The target is the Type I restriction modification DNA specificity domain-containing protein from Limosilactobacillus reuteri.

Its sequence is: MVSEVQILKLSAIAHTYLGLNSQEIRKFSQDDVYSSDDLNKDLSLGGKDANRPHKEKYKVHAGDVVMHLMSNQAAVVSQKSDGKIISQRIMKLDIDPRKVNNWYLCYLLNESNTIKHQAFQAMEGSILRHLAISNIRDFSIELPPLQRQKEIGEMYRKYLINERLLEVKKQLIRKSVLNVLNKMNNDKENENG

The starting minibinder is: MEEVSRLMDELIAVNMKNPNGDKKARKRVRKLLSELQKAAKKDGAEELVAEFVSLLREQFFGD

Predicted complex (target, then binder):
Amino acid sequence: MVSEVQILKLSAIAHTYLGLNSQEIRKFSQDDVYSSDDLNKDLSLGGKDANRPHKEKYKVHAGDVVMHLMSNQAAVVSQKSDGKIISQRIMKLDIDPRKVNNWYLCYLLNESNTIKHQAFQAMEGSILRHLAISNIRDFSIELPPLQRQKEIGEMYRKYLINERLLEVKKQLIRKSVLNVLNKMNNDKENENG
Amino acid sequence: MEEVSRLMDELIAVNMKNPNGDKKARKRVRKLLSELQKAAKKDGAEELVAEFVSLLREQFFGD
């Protein structure tokens, strides 16, 4: 006999905030503002920081879950981005870490087929074809027990680190091959010296 | 570069198989990282492997 699975709205497990508008964000230096590059780096760093609830609405701290509303990509904030200010392009998702694991939520937002489907439907129904915070709040999710979330979140975090390790190796191979090709191209041209 | 590539493959495999980083895996990673850095120095690839080394050190030792 299959147990019933409880479906929740994302808003039932996370409180969502947008960052500061363009006028307010201009008051801060570029280095103090959380960028899409920061988000991409944080995702690949795979930081182990637990989520720690805090009251700073427009700041992020290590372990916070964020999502970029243009790329629809989520990340867990690393120590390198701790204390940065977010703009309206970035949504912060405040969770109760006793109920929701941060890396599990990041996994759901980035990789869940049901969330991808809901995001696609929401964008097709909008004039601007962009995901609004209200659409994300209405996403339906299935939330497993916290221990299962931690297992999945840890595997996802490790997977992302592994992807970055493979990318670094790819860059090494590229540089090695291109150096060989450069030497081959130059050997004939150097015979005139 | 063959030795650097081989050592990177071994380290990737250890990372995939040992998500909790037990004592045996940490000892193996420490040895392999030492070998990787030596091979990279010989090949002039120290900067290329620096991020790779840093990621694995953080993952297995918290450095």
């Amino acid at each position: 006999m299959v147990s019933e699975v409880q479906i929740l709205k994302l808003s039932a497990i996370a409180h969502t905030y947008l960052g500061l508008n363009s006028q307010e964000i201009r008051k801060f230096s570029q280095d103090d503002v959380y960028s899409s590059d920061d988000l991409n780096k944080d995702l690949s760093l795979g930081g182990k920081d637990a989520n720690r609830p805090h009251k700073e609405k427009y700041k992020v701290h290590a372990g916070d879950v964020v999502m970029h509303l243009m790329s629809n990509q989520a990340a867990v904030v690393s120590q390198k981005s701790d204390g940065k200010i977010i703009s309206q392009r970035i949504m912060k998702l405040d969770i109760d870490p006793r109920k929701v694991n941060n890396w599990y939520l990041c996994y759901l937002l980035n990789e869940s087929n049901t969330i991808k489907h809901q995001a696609f439907q929401a964008m097709e129904g909008s004039i601007l074809r962009h995901l609004a915070i209200s659409n994300i709040r209405d996403f339906s999710i299935e939330l497993p027990p916290l221990q299962r979330q931690k297992e999945i979140g840890e595997m996802y975090r490790k997977y992302l680190i592994n992807e970055r390790l493979l990318e670094v190796k790819k860059q090494l191979i590229r540089k090695s091959v291109l150096n060989v090709l450069n030497k081959m191209n130059n050997d004939k041209e150097n015979e005139n010296g | 570069m063959e030795e650097v590539s081989r050592l990177m493959d071994e380290l990737i495999a250890v990372n995939m198989k040992n998500p909790n980083g037990d004592k045996k895996a940490r000892k193996r990673v420490r040895k392999l990282l030492s070998e990787l850095q030596k091979a990279a120095k010989k090949d002039g690839a120290e900067e290329l492997v620096a991020e790779f080394v840093s990621l694995l050190r953080e993952q297995f030792f918290g450095d």

Every structure and change in binding described here is a computational prediction, not an experimental observation.

We begin with L55I, in the binder's third helix, where the leucine rests against the target's L45, R164 and L165. The mutant is predicted to bind much more tightly, and it becomes the parent sequence. Isoleucine keeps R164 and L165 but lets go of L45. The first helix also adjusts, with the backbones of binder I12 and N15 now hydrogen bonding to target N162 and K158, respectively. Since the two side chains are the same size, the gain probably comes from shape, with earlier branching letting both helices settle differently.

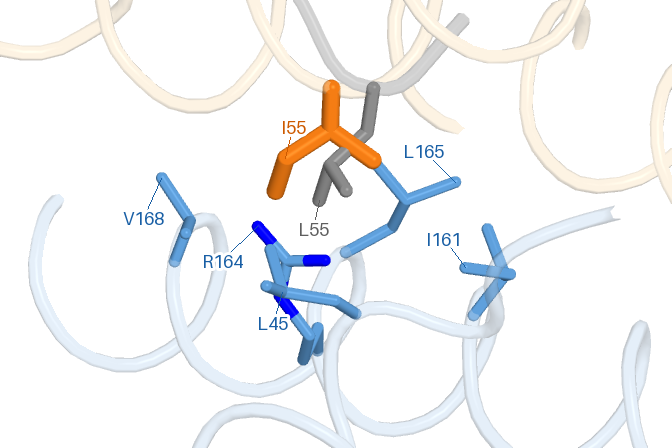
L55I with target L45, I161, R164, L165 and V168, showing the old side chain in gray, the new one in orange and the target's residues in blue. Dashes in these pictures mark polar contacts in a single prediction; the discussion ignores those that don't recur across predictions.

Next comes M16I, in the first helix, where the methionine lies against target K158. This is predicted to be damaging, so methionine stays. Isoleucine touches both M155 and K158 on the target, but binder Q59 loses a hydrogen bond to the backbone of target G46. A flexible, unbranched side chain may be easier to accommodate here.

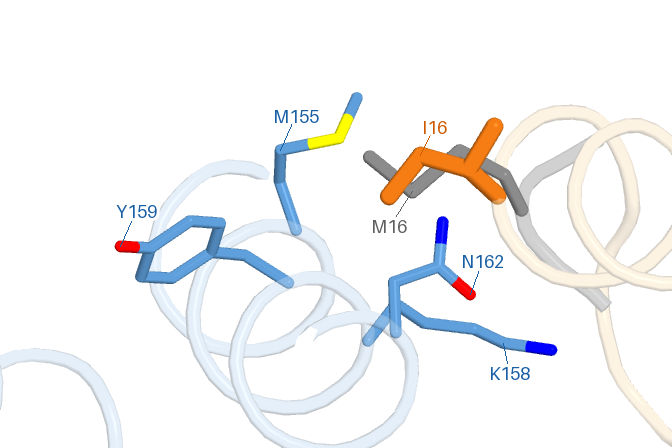
M16I beside target M155, K158, Y159 and N162.

One residue back, we try N15V. The asparagine hydrogen bonds to target K158 and N162, and its backbone also bonds to K158. The prediction is much weaker binding, and we keep the parent sequence. Valine still touches both residues, but the hydrogen bonds are gone, as is one from binder N20 to K158. Nonpolar contact seems a poor substitute for pairing with these polar groups.

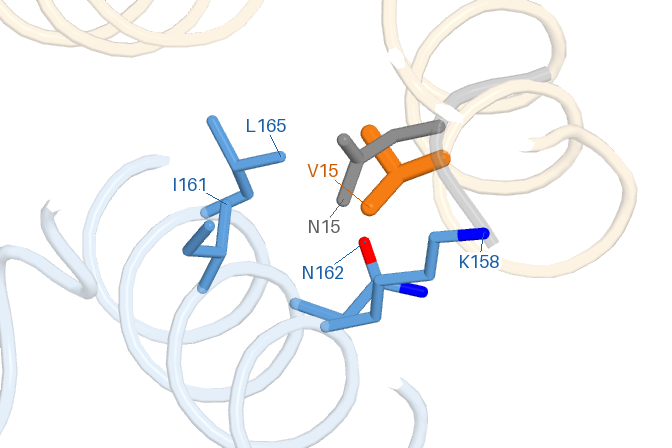
N15V among target K158, I161, N162 and L165.

N15Y puts an aromatic ring in place of that same partner of target K158 and N162. It is predicted to be severely damaging and is dropped. Tyrosine keeps the backbone bond and lies against target K158, I161 and L165, but asparagine's side-chain bonds disappear. Binder I12 also loses target N162, and binder S5 loses its bond to target K169, suggesting that the bulky ring displaces the helix.

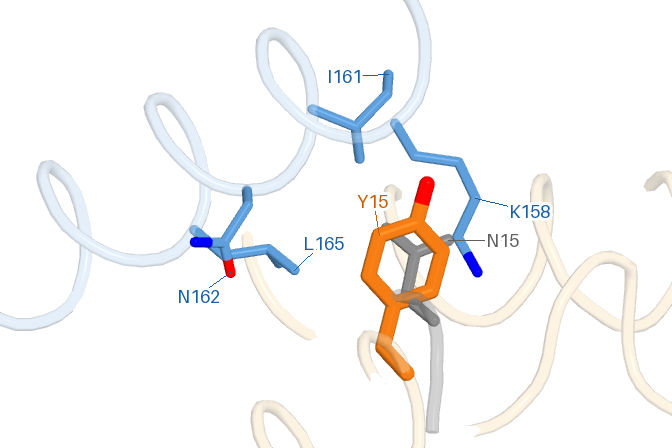
N15Y with target K158, I161, N162 and L165.

Earlier in the first helix, M8D replaces a methionine that sits against target K169 and L172. We get a design predicted to bind far more weakly, so M8 remains. The model cannot place this mutant reliably, which leaves no new contacts to read. Aspartate might seem a natural partner for lysine, but it is probably too short and too polar to cover the leucine and the lysine's hydrocarbon stem.

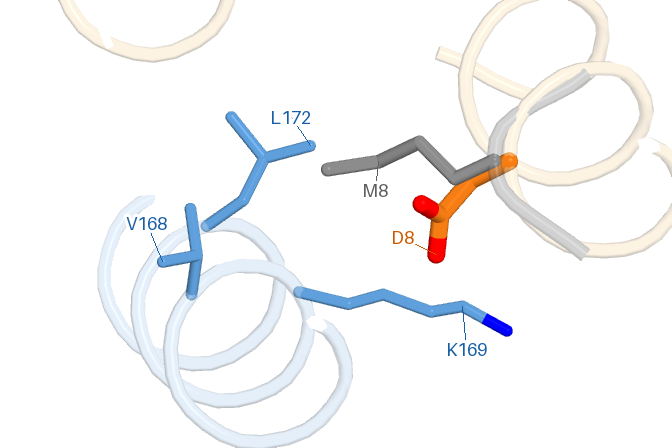
M8D laid onto the parent's pose, near target V168, K169 and L172.

We return to the third helix for L48F, at a leucine touching target L172 and K175. The mutation is predicted to be tolerated, with no real gain, and is not carried forward. Phenylalanine meets the same residues, so extra hydrophobic bulk apparently adds little.

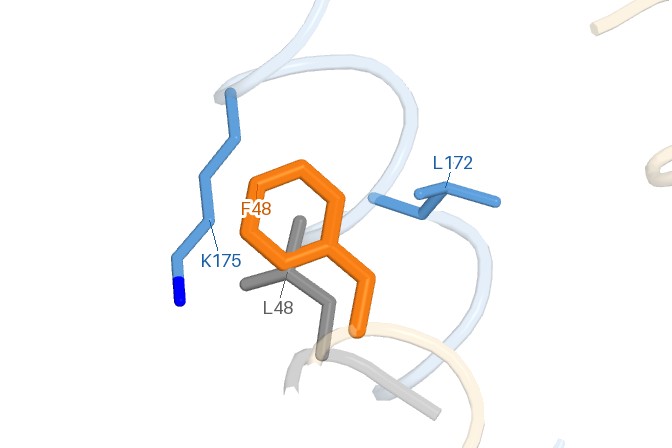
L48F next to target L172 and K175.

L48Q gives that neighbor of target L172 and K175 a polar, uncharged side chain. Predicted binding is essentially unchanged, and the parent sequence stands. Glutamine retains both contacts. Elsewhere, binder M1 reaches target S176, while binder Q59 loses its bonds to the backbone of target L45 and G46. Position 48 does not seem to need a strongly hydrophobic residue.

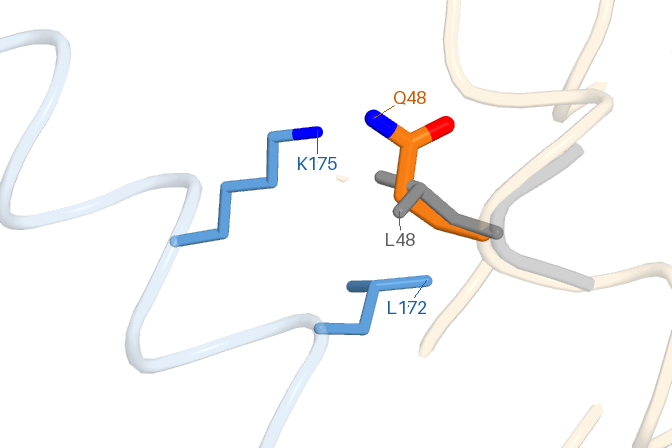
L48Q alongside target L172 and K175.

A turn along the helix is F52L, where the binder's ring covers target L165 and V168. This step is predicted to be highly damaging, and phenylalanine is retained. No dependable arrangement of the complex emerges. Leucine is hydrophobic too, so the likely problem is size or shape: it may leave a gap that the broad ring fills.

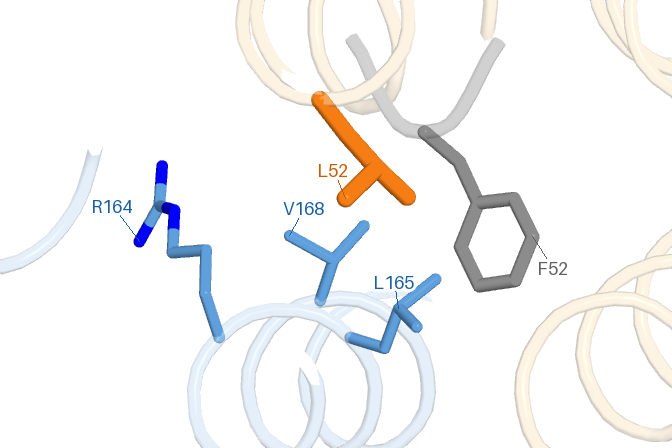
F52L near target R164, L165 and V168.

Now take I55A, which shortens the isoleucine lying against target R164 and L165. The mutant is predicted to bind much more weakly and is set aside. Its position on the target is uncertain, but a lone methyl group presumably cannot fill the space. Together with the leucine comparison, this suggests that both volume and shape matter here.

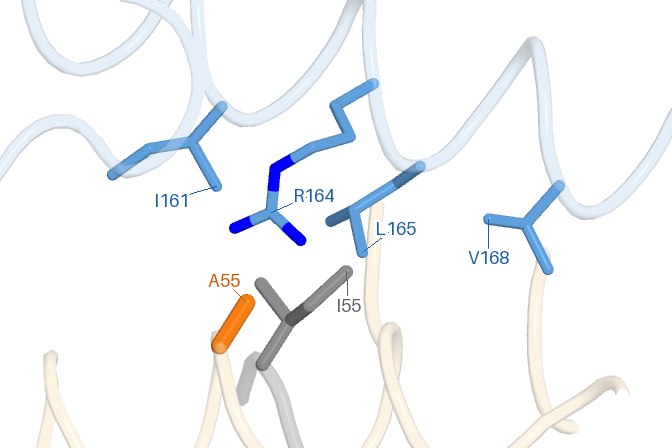
I55A with target I161, R164, L165 and V168.

N15Q lengthens the binder's amide side chain that bonds to target K158 and N162. It is predicted to be damaging, though less so than valine or tyrosine, and asparagine stays. Glutamine preserves the hydrogen bonds, adds one to the backbone of K158, and touches target I161 and L165. These contacts do not explain the loss. Taken together, the three replacements suggest a site that suits both asparagine's polarity and its short reach.

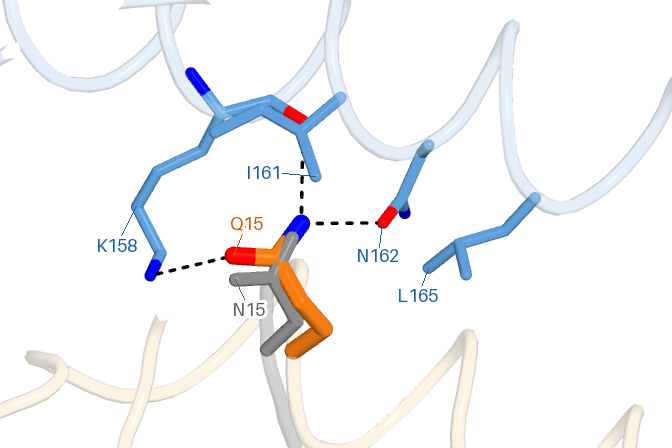
N15Q amid target K158, I161, N162 and L165.

With L48E, we put a negative charge where the binder's leucine meets target L172 and K175. This is predicted to be advantageous, and the mutant becomes the parent sequence. Glutamate keeps both contacts and forms a salt bridge with K175. Binder M8 also gains target V168, and binder M16 gains target M155 and Y159, although binder Q59 loses its bonds to target L45 and G46. Because the similarly shaped glutamine made no difference, charge is the likely source of the benefit.

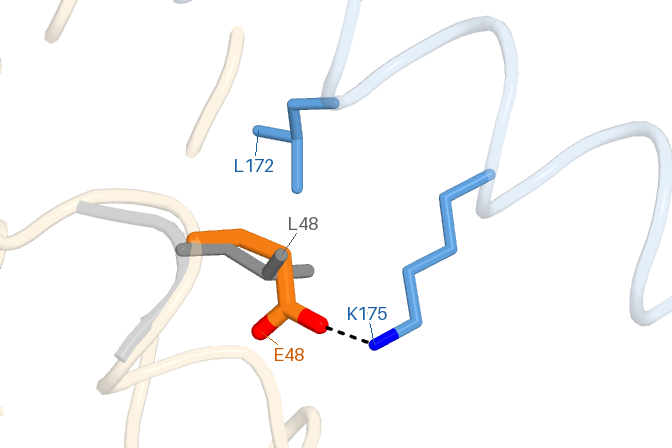
L48E with target L172 and K175.

In the first helix, I12V trims a residue that touches target N162, L165 and L166 and bonds to N162 through its backbone. The model predicts that this is tolerated, but with no advantage we keep isoleucine. Valine preserves all these interactions, so the missing carbon appears dispensable.

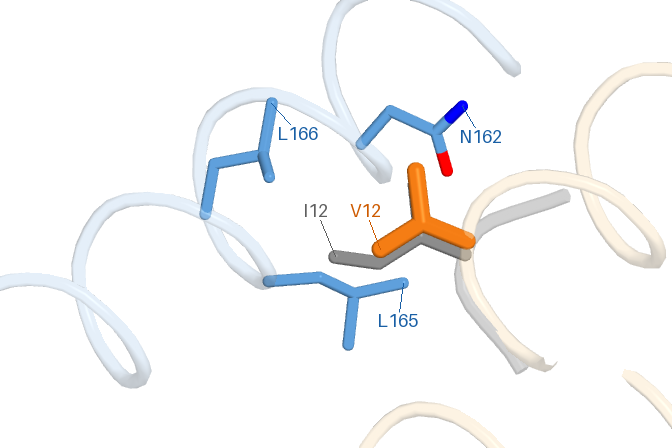
I12V against target N162, L165 and L166.

Q59E lies near the end of the third helix. The glutamine hydrogen bonds to target R157, touches target I161, and bonds through its backbone to target K48. The result is predicted to bind more tightly, and we adopt it as the parent sequence. Glutamate keeps the K48 and I161 interactions and forms salt bridges with target R157 and K158. These probably outweigh its closeness to the negatively charged target E154 and the loss of binder N15's backbone bond to K158.

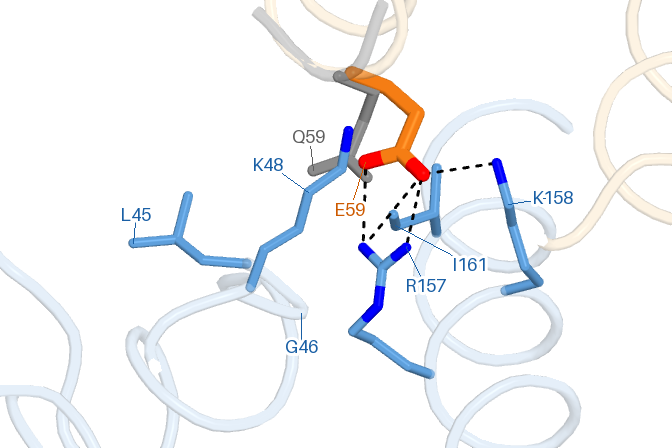
Q59E with target L45, G46, K48, R157, K158 and I161.

We revisit I55A, again cutting back the side chain against target R164 and L165, now with both new glutamates present. It is predicted to be very damaging, and isoleucine remains. Once more, the model finds no trustworthy placement. The added salt bridges apparently cannot make up for lost hydrophobic contact in the middle of the interface.

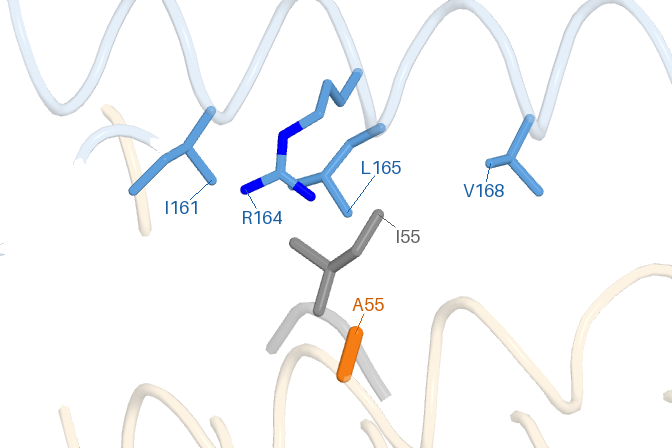
I55A laid onto the parent's pose, near target I161, R164, L165 and V168.

At the binder's N terminus, M1L changes a loop residue that touches target L172. The effect on binding is predicted to be neutral, so methionine is kept. Leucine makes the same contact, while binder N18 loses a backbone bond to target K158. Either hydrophobic side chain seems adequate at this edge.

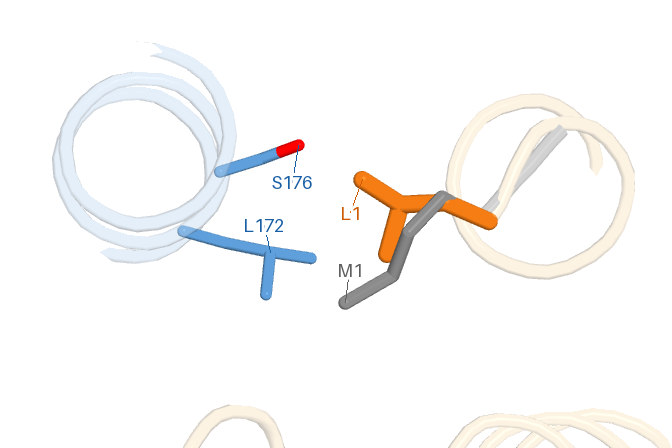
M1L near target L172 and S176.

The best design therefore carries L55I, L48E and Q59E. It is predicted to bind much more tightly than the starting minibinder, with a confidently modelled interface.

Its sequence is: MEEVSRLMDELIAVNMKNPNGDKKARKRVRKLLSELQKAAKKDGAEEEVAEFVSILREEFFGD

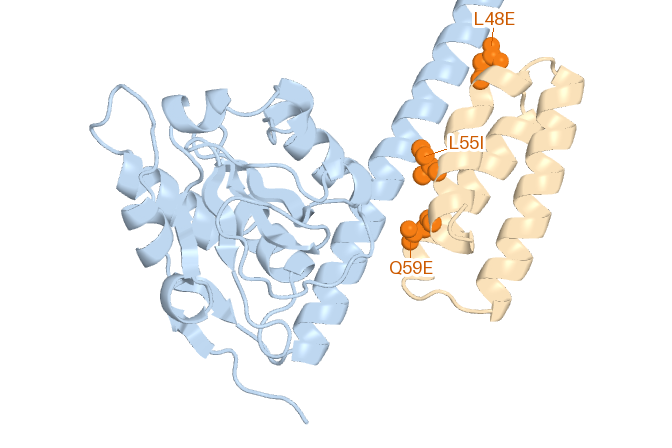
The whole final complex, with the target in pale blue, the binder in pale orange and the side chains that differ from the start as orange spheres.

So what does this target want? The predictions favor a well-filled hydrophobic center against its L165, V168 and L172, supplied by the binder's first and third helices. That means a long nonpolar side chain at binder position 8, a phenylalanine ring at 52 and isoleucine at 55. Position 12 accepts isoleucine or valine, position 1 accepts methionine or leucine, and position 16 prefers methionine to isoleucine.

Around that center, the predictions favor matched polar partners: asparagine at binder position 15 for target K158 and N162, glutamate at 48 for target K175, and glutamate at 59 for target R157 and K158. Binder S5 and D9 also pair with target K169, though neither was varied. The things to avoid are shrinking positions 52 and 55, putting a short acid at 8, and swapping asparagine 15 for something nonpolar or larger, even when the replacement touches more of the target.